Researcher: The nanobody covers the face of a beta sheet, the N-terminal segment and a nearby loop on its target, an HMA domain-containing protein from Actinobaculum. The sequence may represent just one domain.

Target: MAIDFDRTIELKISGMTCAHCVEHVREELTELHNVENVVVTLGKSLSSALIYTPQDIPDEDLINAVAEAGDYKVEEIIR

Starting nanobody: QVQLQESGGGLVQPGGSLRLSCAASGTDADLDVMGWYRQAPGKERELVASILEDDLIAYAESVEGRFTISRDNVKNTLYLQMNSLKPEDTAMYYCRDHAHDSWGQGTQVTVSS

This is the structural model for those sequences.
Amino acid sequence: MAIDFDRTIELKISGMTCAHCVEHVREELTELHNVENVVVTLGKSLSSALIYTPQDIPDEDLINAVAEAGDYKVEEIIR
Amino acid sequence: QVQLQESGGGLVQPGGSLRLSCAASGTDADLDVMGWYRQAPGKERELVASILEDDLIAYAESVEGRFTISRDNVKNTLYLQMNSLKPEDTAMYYCRDHAHDSWGQGTQVTVSS
Repeated sequence: MAIDFDRTIELKISGMTCAHCVEHVREELTELHNVENVVVTLGKSLSSALIYTPQDIPDEDLINAVAEAGDYKVEEIIR
Repeated sequence: QVQLQESGGGLVQPGGSLRLSCAASGTDADLDVMGWYRQAPGKERELVASILEDDLIAYAESVEGRFTISRDNVKNTLYLQMNSLKPEDTAMYYCRDHAHDSWGQGTQVTVSS
């Protein structure tokens, strides 16, 4: 299966420690409007969420979605 | 740790084809979530193709139908087959292992008449 995308947004996230953290963050980000796919990867110090999307998403929406997933903090937003 | 080395770039005419390779080495080189990025002069680096979890493949709209990403897990090598090349595809192409946040050094692709 293949998807296409217009752009990606990457979040660097602190506070994630386990597989449940990854799934919660993925679920919340996937629920954002028009998000086509999300890949969340645990890191040693910062984790990464790579978001495939047809349009830009405001910083506030990204930060709020991560906060809904748990006690995690968005440290950087890379467009 | 993962080390990535791209190859296969070069100069081609519009409409031509190139195949890029990204050889992965290191203790955790499994090619799980991988991507090809490109950066043209004066522009920001952009993702053009990726292999995602469960073998889901994603292409940027600008390359869909022309580029094909694939991997060979025996050789630990990621490929980008680029067909119907256009001058706007001119860029330095990088492979990335997303799980390790590792980047290759890049290989130059130049499409010029």

How do they meet?

Modeller: All structures and binding outcomes here are computed predictions, not measurements. Numbering runs sequentially along each chain, without an antibody scheme. The nanobody's CDR2 and adjoining framework form backbone hydrogen bonds with target Met1, Ile3 and Phe5, while several side chains gather around target Tyr52. CDR3 lies across target Thr41, Ser48 and Leu50 and forms salt bridges with target Glu10 and Lys12. Each step changes the best nanobody so far, called the reference, and is compared with it.

Researcher: What happens on changing His98 to Trp in CDR3?

Modeller: Predicted affinity decreases. His98 hydrogen bonds to target Thr41 and Ser48 and rests against Leu50. The larger indole may be unable to keep those bonds in this setting, but the variant has no reliable placement, so its contacts are unknown.

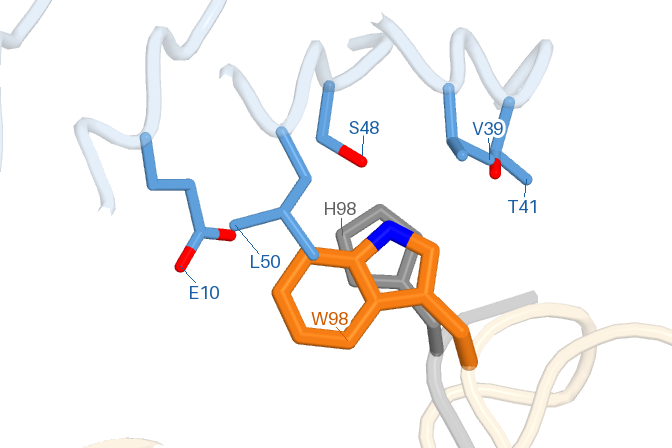
His98 to Trp near target Thr41, Ser48 and Leu50, with the old side chain gray, the new one orange and target residues blue. Throughout, dashed lines are the polar contacts of just the one model drawn; the discussion ignores those that don't recur across predictions.

Researcher: What about Asp55 to Asn and Leu56 to Tyr in CDR2, with Arg96 to Tyr and His98 to Phe in CDR3?

Modeller: The combination underperforms in silico, and its binding mode is uncertain. Asp55 only grazes target Met1, while Leu56 leans on target Met1 and Ile3. Tyrosine cannot reproduce Arg96's salt bridge to target Glu10, nor phenylalanine the hydrogen bonds of His98, so either loss could contribute.

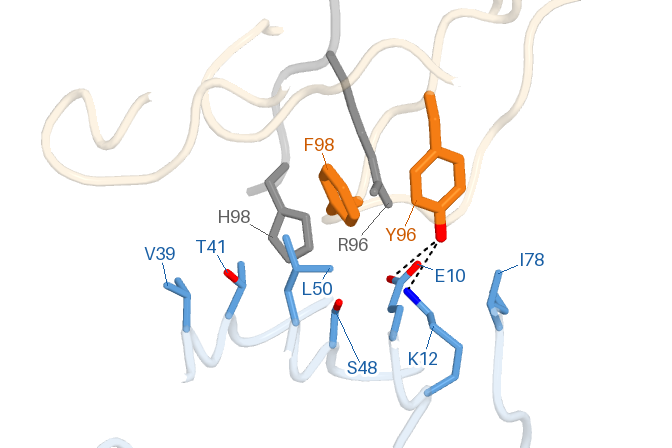
His98 to Phe and Arg96 to Tyr, with target Glu10, Lys12, Thr41 and Ser48.

Researcher: And Leu52 to His alone, in CDR2?

Modeller: Predicted binding is about the same, so the starting design remains the reference. Leucine lies against target Tyr52, whereas histidine hydrogen bonds to it and touches target Val39. Binder Val33 shifts from target Val39 to Thr41, binder His98 switches a hydrogen bond from target Thr41 to Glu10, and binder Leu47 leaves target Tyr52. The gains and losses may cancel.

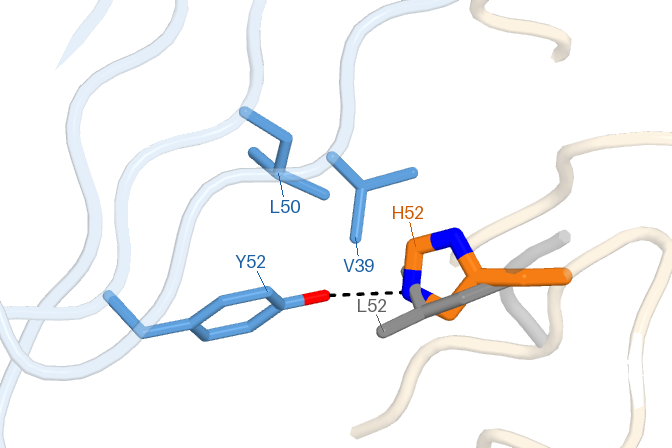
Leu52 to His beside target Val39 and Tyr52, with the old binder laid onto the new pose.

Researcher: How about Leu52 to Thr, Glu53 to Tyr, Ile57 to Tyr and Arg96 to Trp?

Modeller: This step is predicted to impair binding, and no dependable complex emerges. Threonine offers target Tyr52 less nonpolar surface than leucine, and tryptophan lacks the charge to pair with target Glu10. In the reference, Glu53 scarcely reaches target Val39 and Ile57 bonds through its backbone, so their replacements are harder to judge.

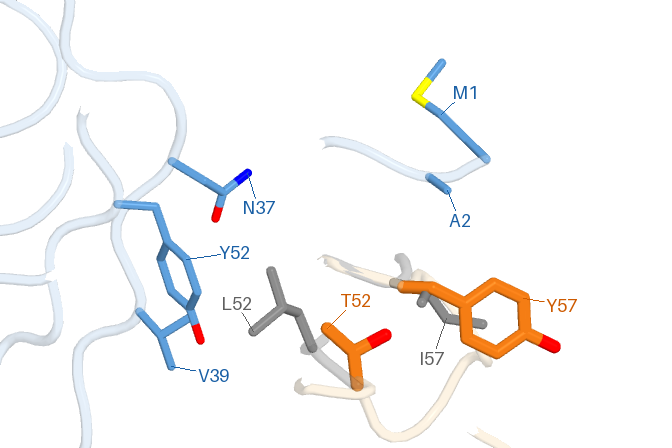
Ile57 to Tyr and Leu52 to Thr, overlaid on the earlier pose near target Met1, Ala2 and Tyr52.

Researcher: Suppose the changes are Ser50 to Arg, Leu56 to Tyr, Ala58 to Gly and His98 to Val.

Modeller: Computed affinity drops. In CDR2, Ser50 hydrogen bonds to target Tyr52, and Ala58 nestles among target Ile3, Phe5 and Tyr52. Arginine may crowd that patch, glycine removes a methyl group from it, and valine lacks His98's polar atoms. Without a trustworthy pose, these remain possible explanations.

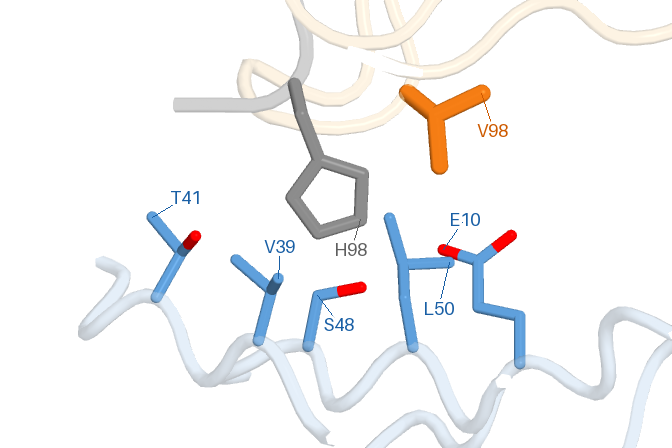
His98 to Val facing target Thr41, Ser48 and Leu50.

Researcher: What comes of Ser50 to Gly, Leu52 to Arg, Tyr59 to Leu and Arg96 to Ser?

Modeller: They underperform the reference in silico, leaving the new contacts unresolved. The hydroxyl bonding to target Tyr52 and the charge pairing with target Glu10 both disappear, and a long cation replaces leucine beside that tyrosine. Binder Tyr59 holds target Ile3 and Phe5 through its backbone, which leucine could in principle also do.

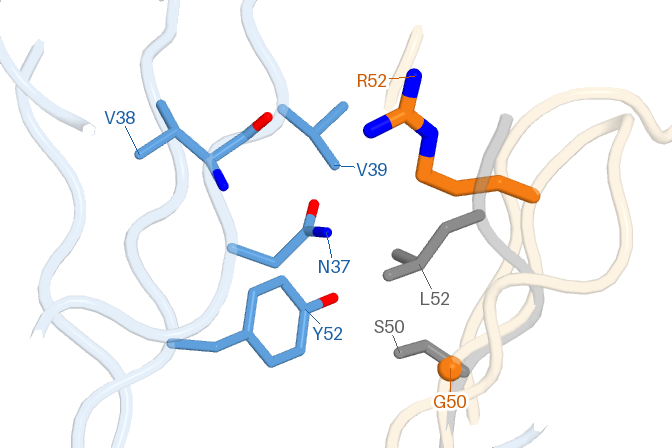
Leu52 to Arg and Ser50 to Gly, overlaid on the earlier pose near target Asn37, Val39 and Tyr52.

Researcher: What does Val33 to Ala do in CDR1?

Modeller: It is predicted to impair binding, so the reference is still the starting design. Val33 sits against target Val39, and alanine may be too short to keep that hydrophobic contact. The variant cannot be placed with confidence.

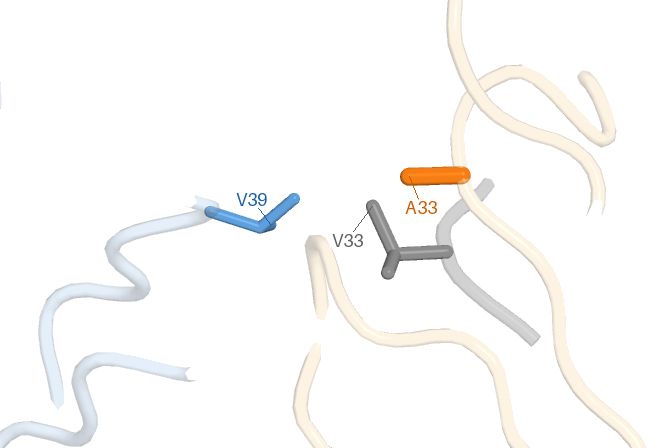
Val33 to Ala opposite target Val39.

Researcher: Take Leu52 to His, Ile57 to Arg, Ala58 to Phe and Tyr59 to Ile, all in CDR2.

Modeller: Predicted affinity increases, and all four changes enter the reference. Phe58 keeps alanine's contacts with target Ile3, Phe5 and Tyr52 and also reaches Asn37. His52 again bonds to target Tyr52 and touches Val39. Arg57 and Ile59 preserve the backbone pairing with target Ile3 and Phe5, although the bond to Met1 goes. Binder Val33 loses target Val39, and binder His98 loses its bonds to target Thr41 and Ser48.

An aromatic ring plausibly fills this largely hydrophobic patch better than a methyl group. Still, only His52 has appeared alone, with a neutral result, so no single change earns the credit.

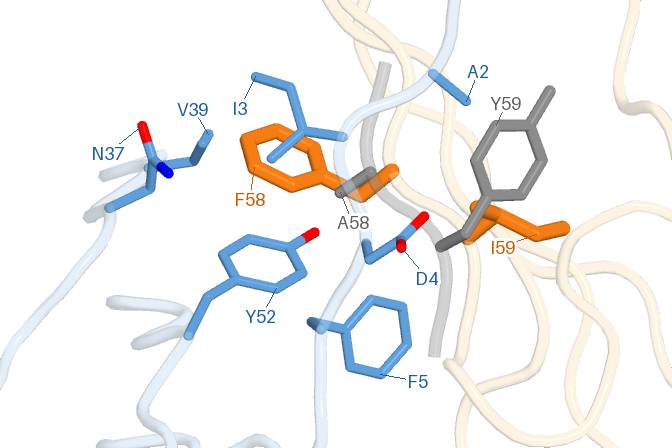
Ala58 to Phe and Tyr59 to Ile among target Ile3, Phe5, Asn37 and Tyr52.

Researcher: From there, what about Ser50 to Met, His52 to Leu, Phe58 to Val and Ala99 to Lys?

Modeller: Predicted affinity falls sharply, with no credible docked arrangement. Methionine and leucine cannot replace the side-chain hydrogen bonds to target Tyr52, and valine offers less surface than Phe58, which together may undo that cluster. Lysine also adds bulk and charge where CDR3's Ala99 just brushes target Thr41, Leu42 and Gly43.

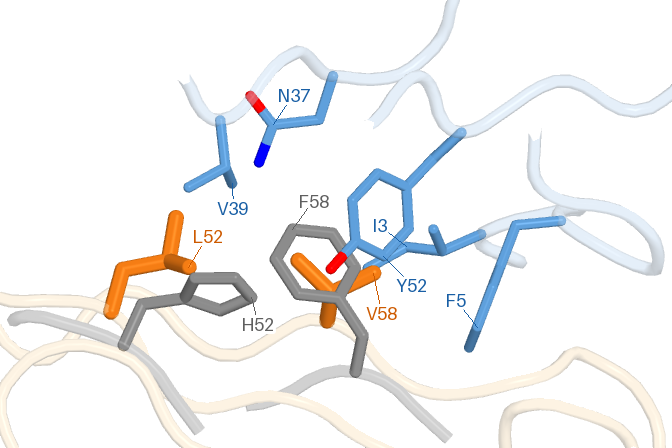
Phe58 to Val and His52 to Leu, with target Ile3, Phe5, Val39 and Tyr52.

Researcher: And His52 to Phe, Arg57 to Leu, Ile59 to Tyr and His100 to Asp?

Modeller: This set underperforms by a wide margin in silico. Phenylalanine keeps a ring but cannot make His52's hydrogen bond to target Tyr52, which is one possible cause. Binder Arg57 and Ile59 touch target Ala2 and bond through their backbones, while His100 in CDR3 has no consistent partner. The variant's geometry is too uncertain to say more.

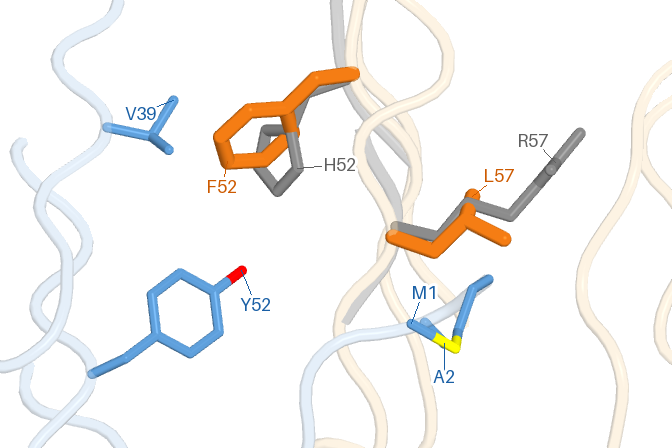
His52 to Phe and Arg57 to Leu, overlaid on the earlier pose near target Ala2, Val39 and Tyr52.

Researcher: How do Ser50 to Lys, Arg57 to Leu, Phe58 to Ile and Asp101 to Asn fare?

Modeller: They are predicted to impair binding severely, and give no settled pose. Asparagine removes the charge behind CDR3's salt bridge to target Lys12. Around target Tyr52, lysine may be too long for serine's place, and branched isoleucine may fit less well than a flat ring.

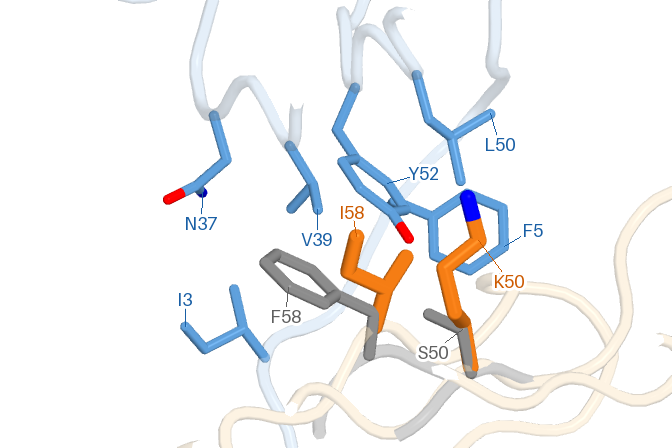
Phe58 to Ile and Ser50 to Lys, overlaid on the earlier pose near target Ile3, Phe5 and Tyr52.

Researcher: What does His98 to Trp do on the current reference?

Modeller: It outperforms the reference in silico and is carried forward. Here His98 only skims target Thr41 and Leu50, whereas the broad indole rests against both. Target Lys44 also gains a salt bridge with binder Asp28 and a contact with binder His100. The same change underperforms in the starting design, perhaps because histidine there has hydrogen bonds to lose.

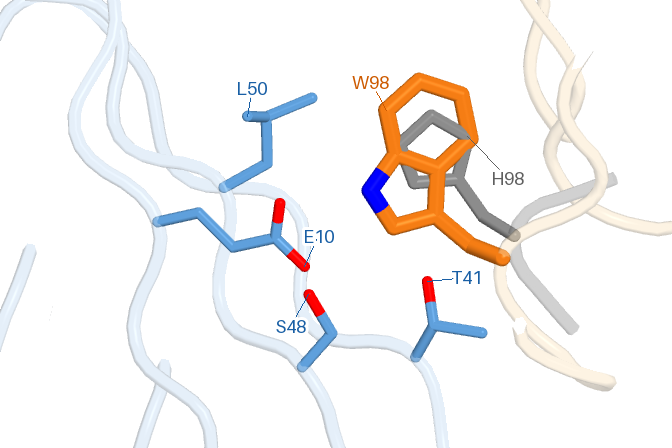
His98 to Trp beside target Glu10, Thr41, Ser48 and Leu50.

Researcher: Consider His52 to Phe, Phe58 to Met, Ile59 to Tyr and Asp101 to Ser.

Modeller: Modelled affinity decreases greatly, and the new interface is undefined. The changes remove His52's hydrogen bond to target Tyr52, Phe58's ring beside target Phe5, and Asp101's charge opposite target Lys12. Tyrosine at binder position 59 supports backbone pairing in the starting design, so it seems a less likely cause.

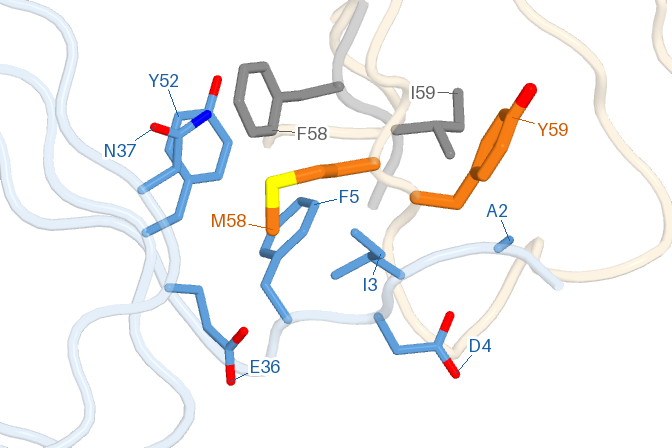
Phe58 to Met and Ile59 to Tyr, with target Ala2, Ile3, Phe5 and Tyr52.

Researcher: What about His52 to Arg by itself?

Modeller: That change is predicted to impair binding greatly. Histidine fits against target Val39 while bonding to target Tyr52. Arginine can donate hydrogen bonds too, but its length and charge probably suit this partly hydrophobic spot poorly. There is no reliable pose to confirm that.

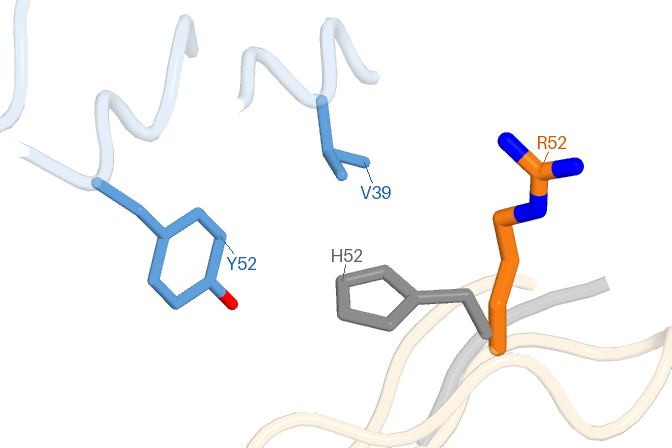
His52 to Arg, overlaid on the earlier pose beside target Val39 and Tyr52.

Researcher: And Phe58 to Val, Ile59 to Arg, Ala99 to Leu and Asp101 to Ser?

Modeller: The variant underperforms heavily in silico and finds no convincing placement. Losing both the ring against target Ile3, Phe5 and Tyr52 and the salt bridge to target Lys12 may explain it. The effects of arginine near target Ala2 and Asp4, or leucine near the target's Gly43 loop, cannot be separated out.

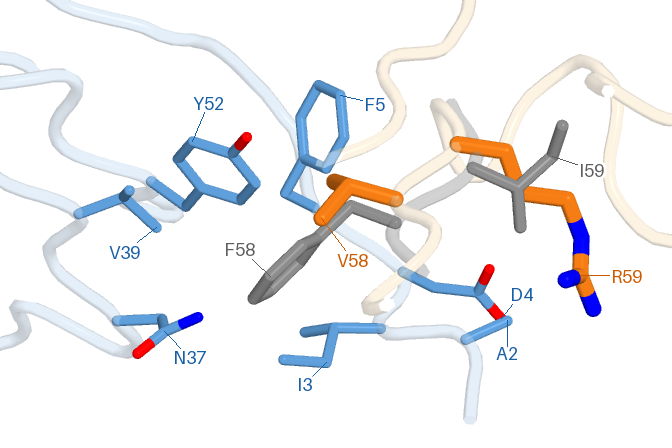
Phe58 to Val and Ile59 to Arg, with target Ile3, Asp4, Phe5 and Tyr52.

Researcher: What does Val33 to Ala do on the current reference?

Modeller: Predicted affinity increases greatly, and the change is kept. Val33 here hardly reaches target Thr41, whereas alanine sits against it. Binder Phe58 gains target Val39, binder Trp98 trades target Thr41 for Ser48, and binder His100 leaves target Lys44. A smaller side chain may let the surfaces settle together now that valine no longer contacts target Val39, as it does at the start. These modest shifts do not fully explain so large a gain.

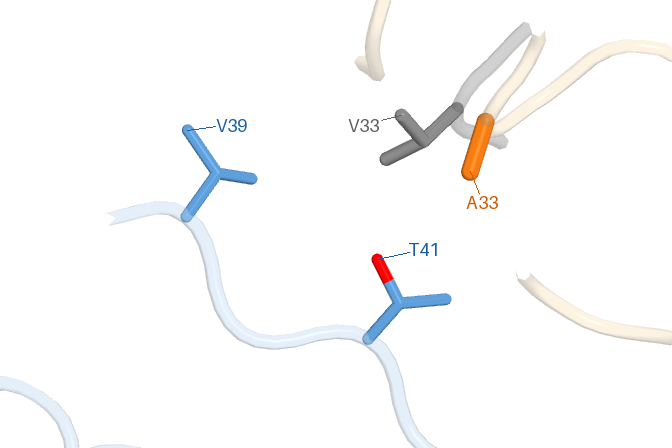
Val33 to Ala near target Val39 and Thr41.

Researcher: Which design is best overall?

Modeller: The one combining Val33 to Ala, Leu52 to His, Ile57 to Arg, Ala58 to Phe, Tyr59 to Ile and His98 to Trp. It far outperforms the start in silico, with a confidently predicted interface.

Its sequence is: QVQLQESGGGLVQPGGSLRLSCAASGTDADLDAMGWYRQAPGKERELVASIHEDDLRFIAESVEGRFTISRDNVKNTLYLQMNSLKPEDTAMYYCRDWAHDSWGQGTQVTVSS

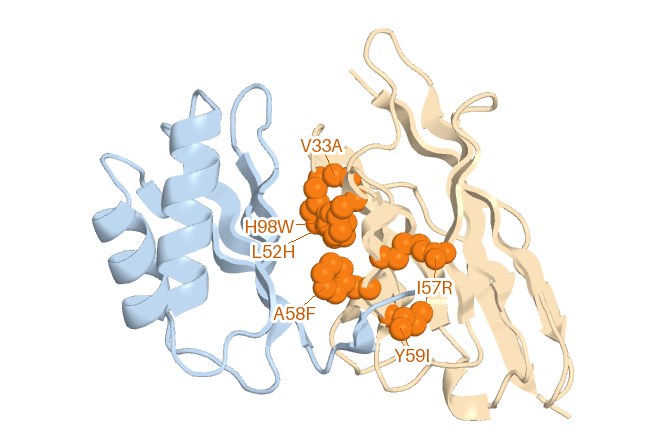
The whole final complex, with the target pale blue, the binder pale orange and side chains that differ from the start as orange spheres.

Researcher: So what does this target want from a binder?

Modeller: The predictions favor backbone pairing from binder positions 57, 59 and 61 to target Ile3 and Phe5, next to a closely fitted cluster around target Tyr52. There the binder supplies hydrophobic Leu47, aromatic Phe58 and compact hydrogen-bonding side chains in Ser50 and His52. Binder Arg96, Asp101 and Asp28 complement the charges of target Glu10, Lys12 and Lys44, respectively. Most of this rests on contacts and grouped changes, so individual contributions are uncertain.

With the revised CDR2 in place, the predictions favor a broad tryptophan at binder position 98 over target Leu50, and then a small alanine at binder position 33 against target Thr41. Both underperform when introduced alone into the starting design, so their value depends on their surroundings. The predictions argue against arginine at binder position 52, and against combinations that strip the hydrogen bonds to target Tyr52, replace the ring of binder Phe58 or neutralize the CDR3 salt bridges.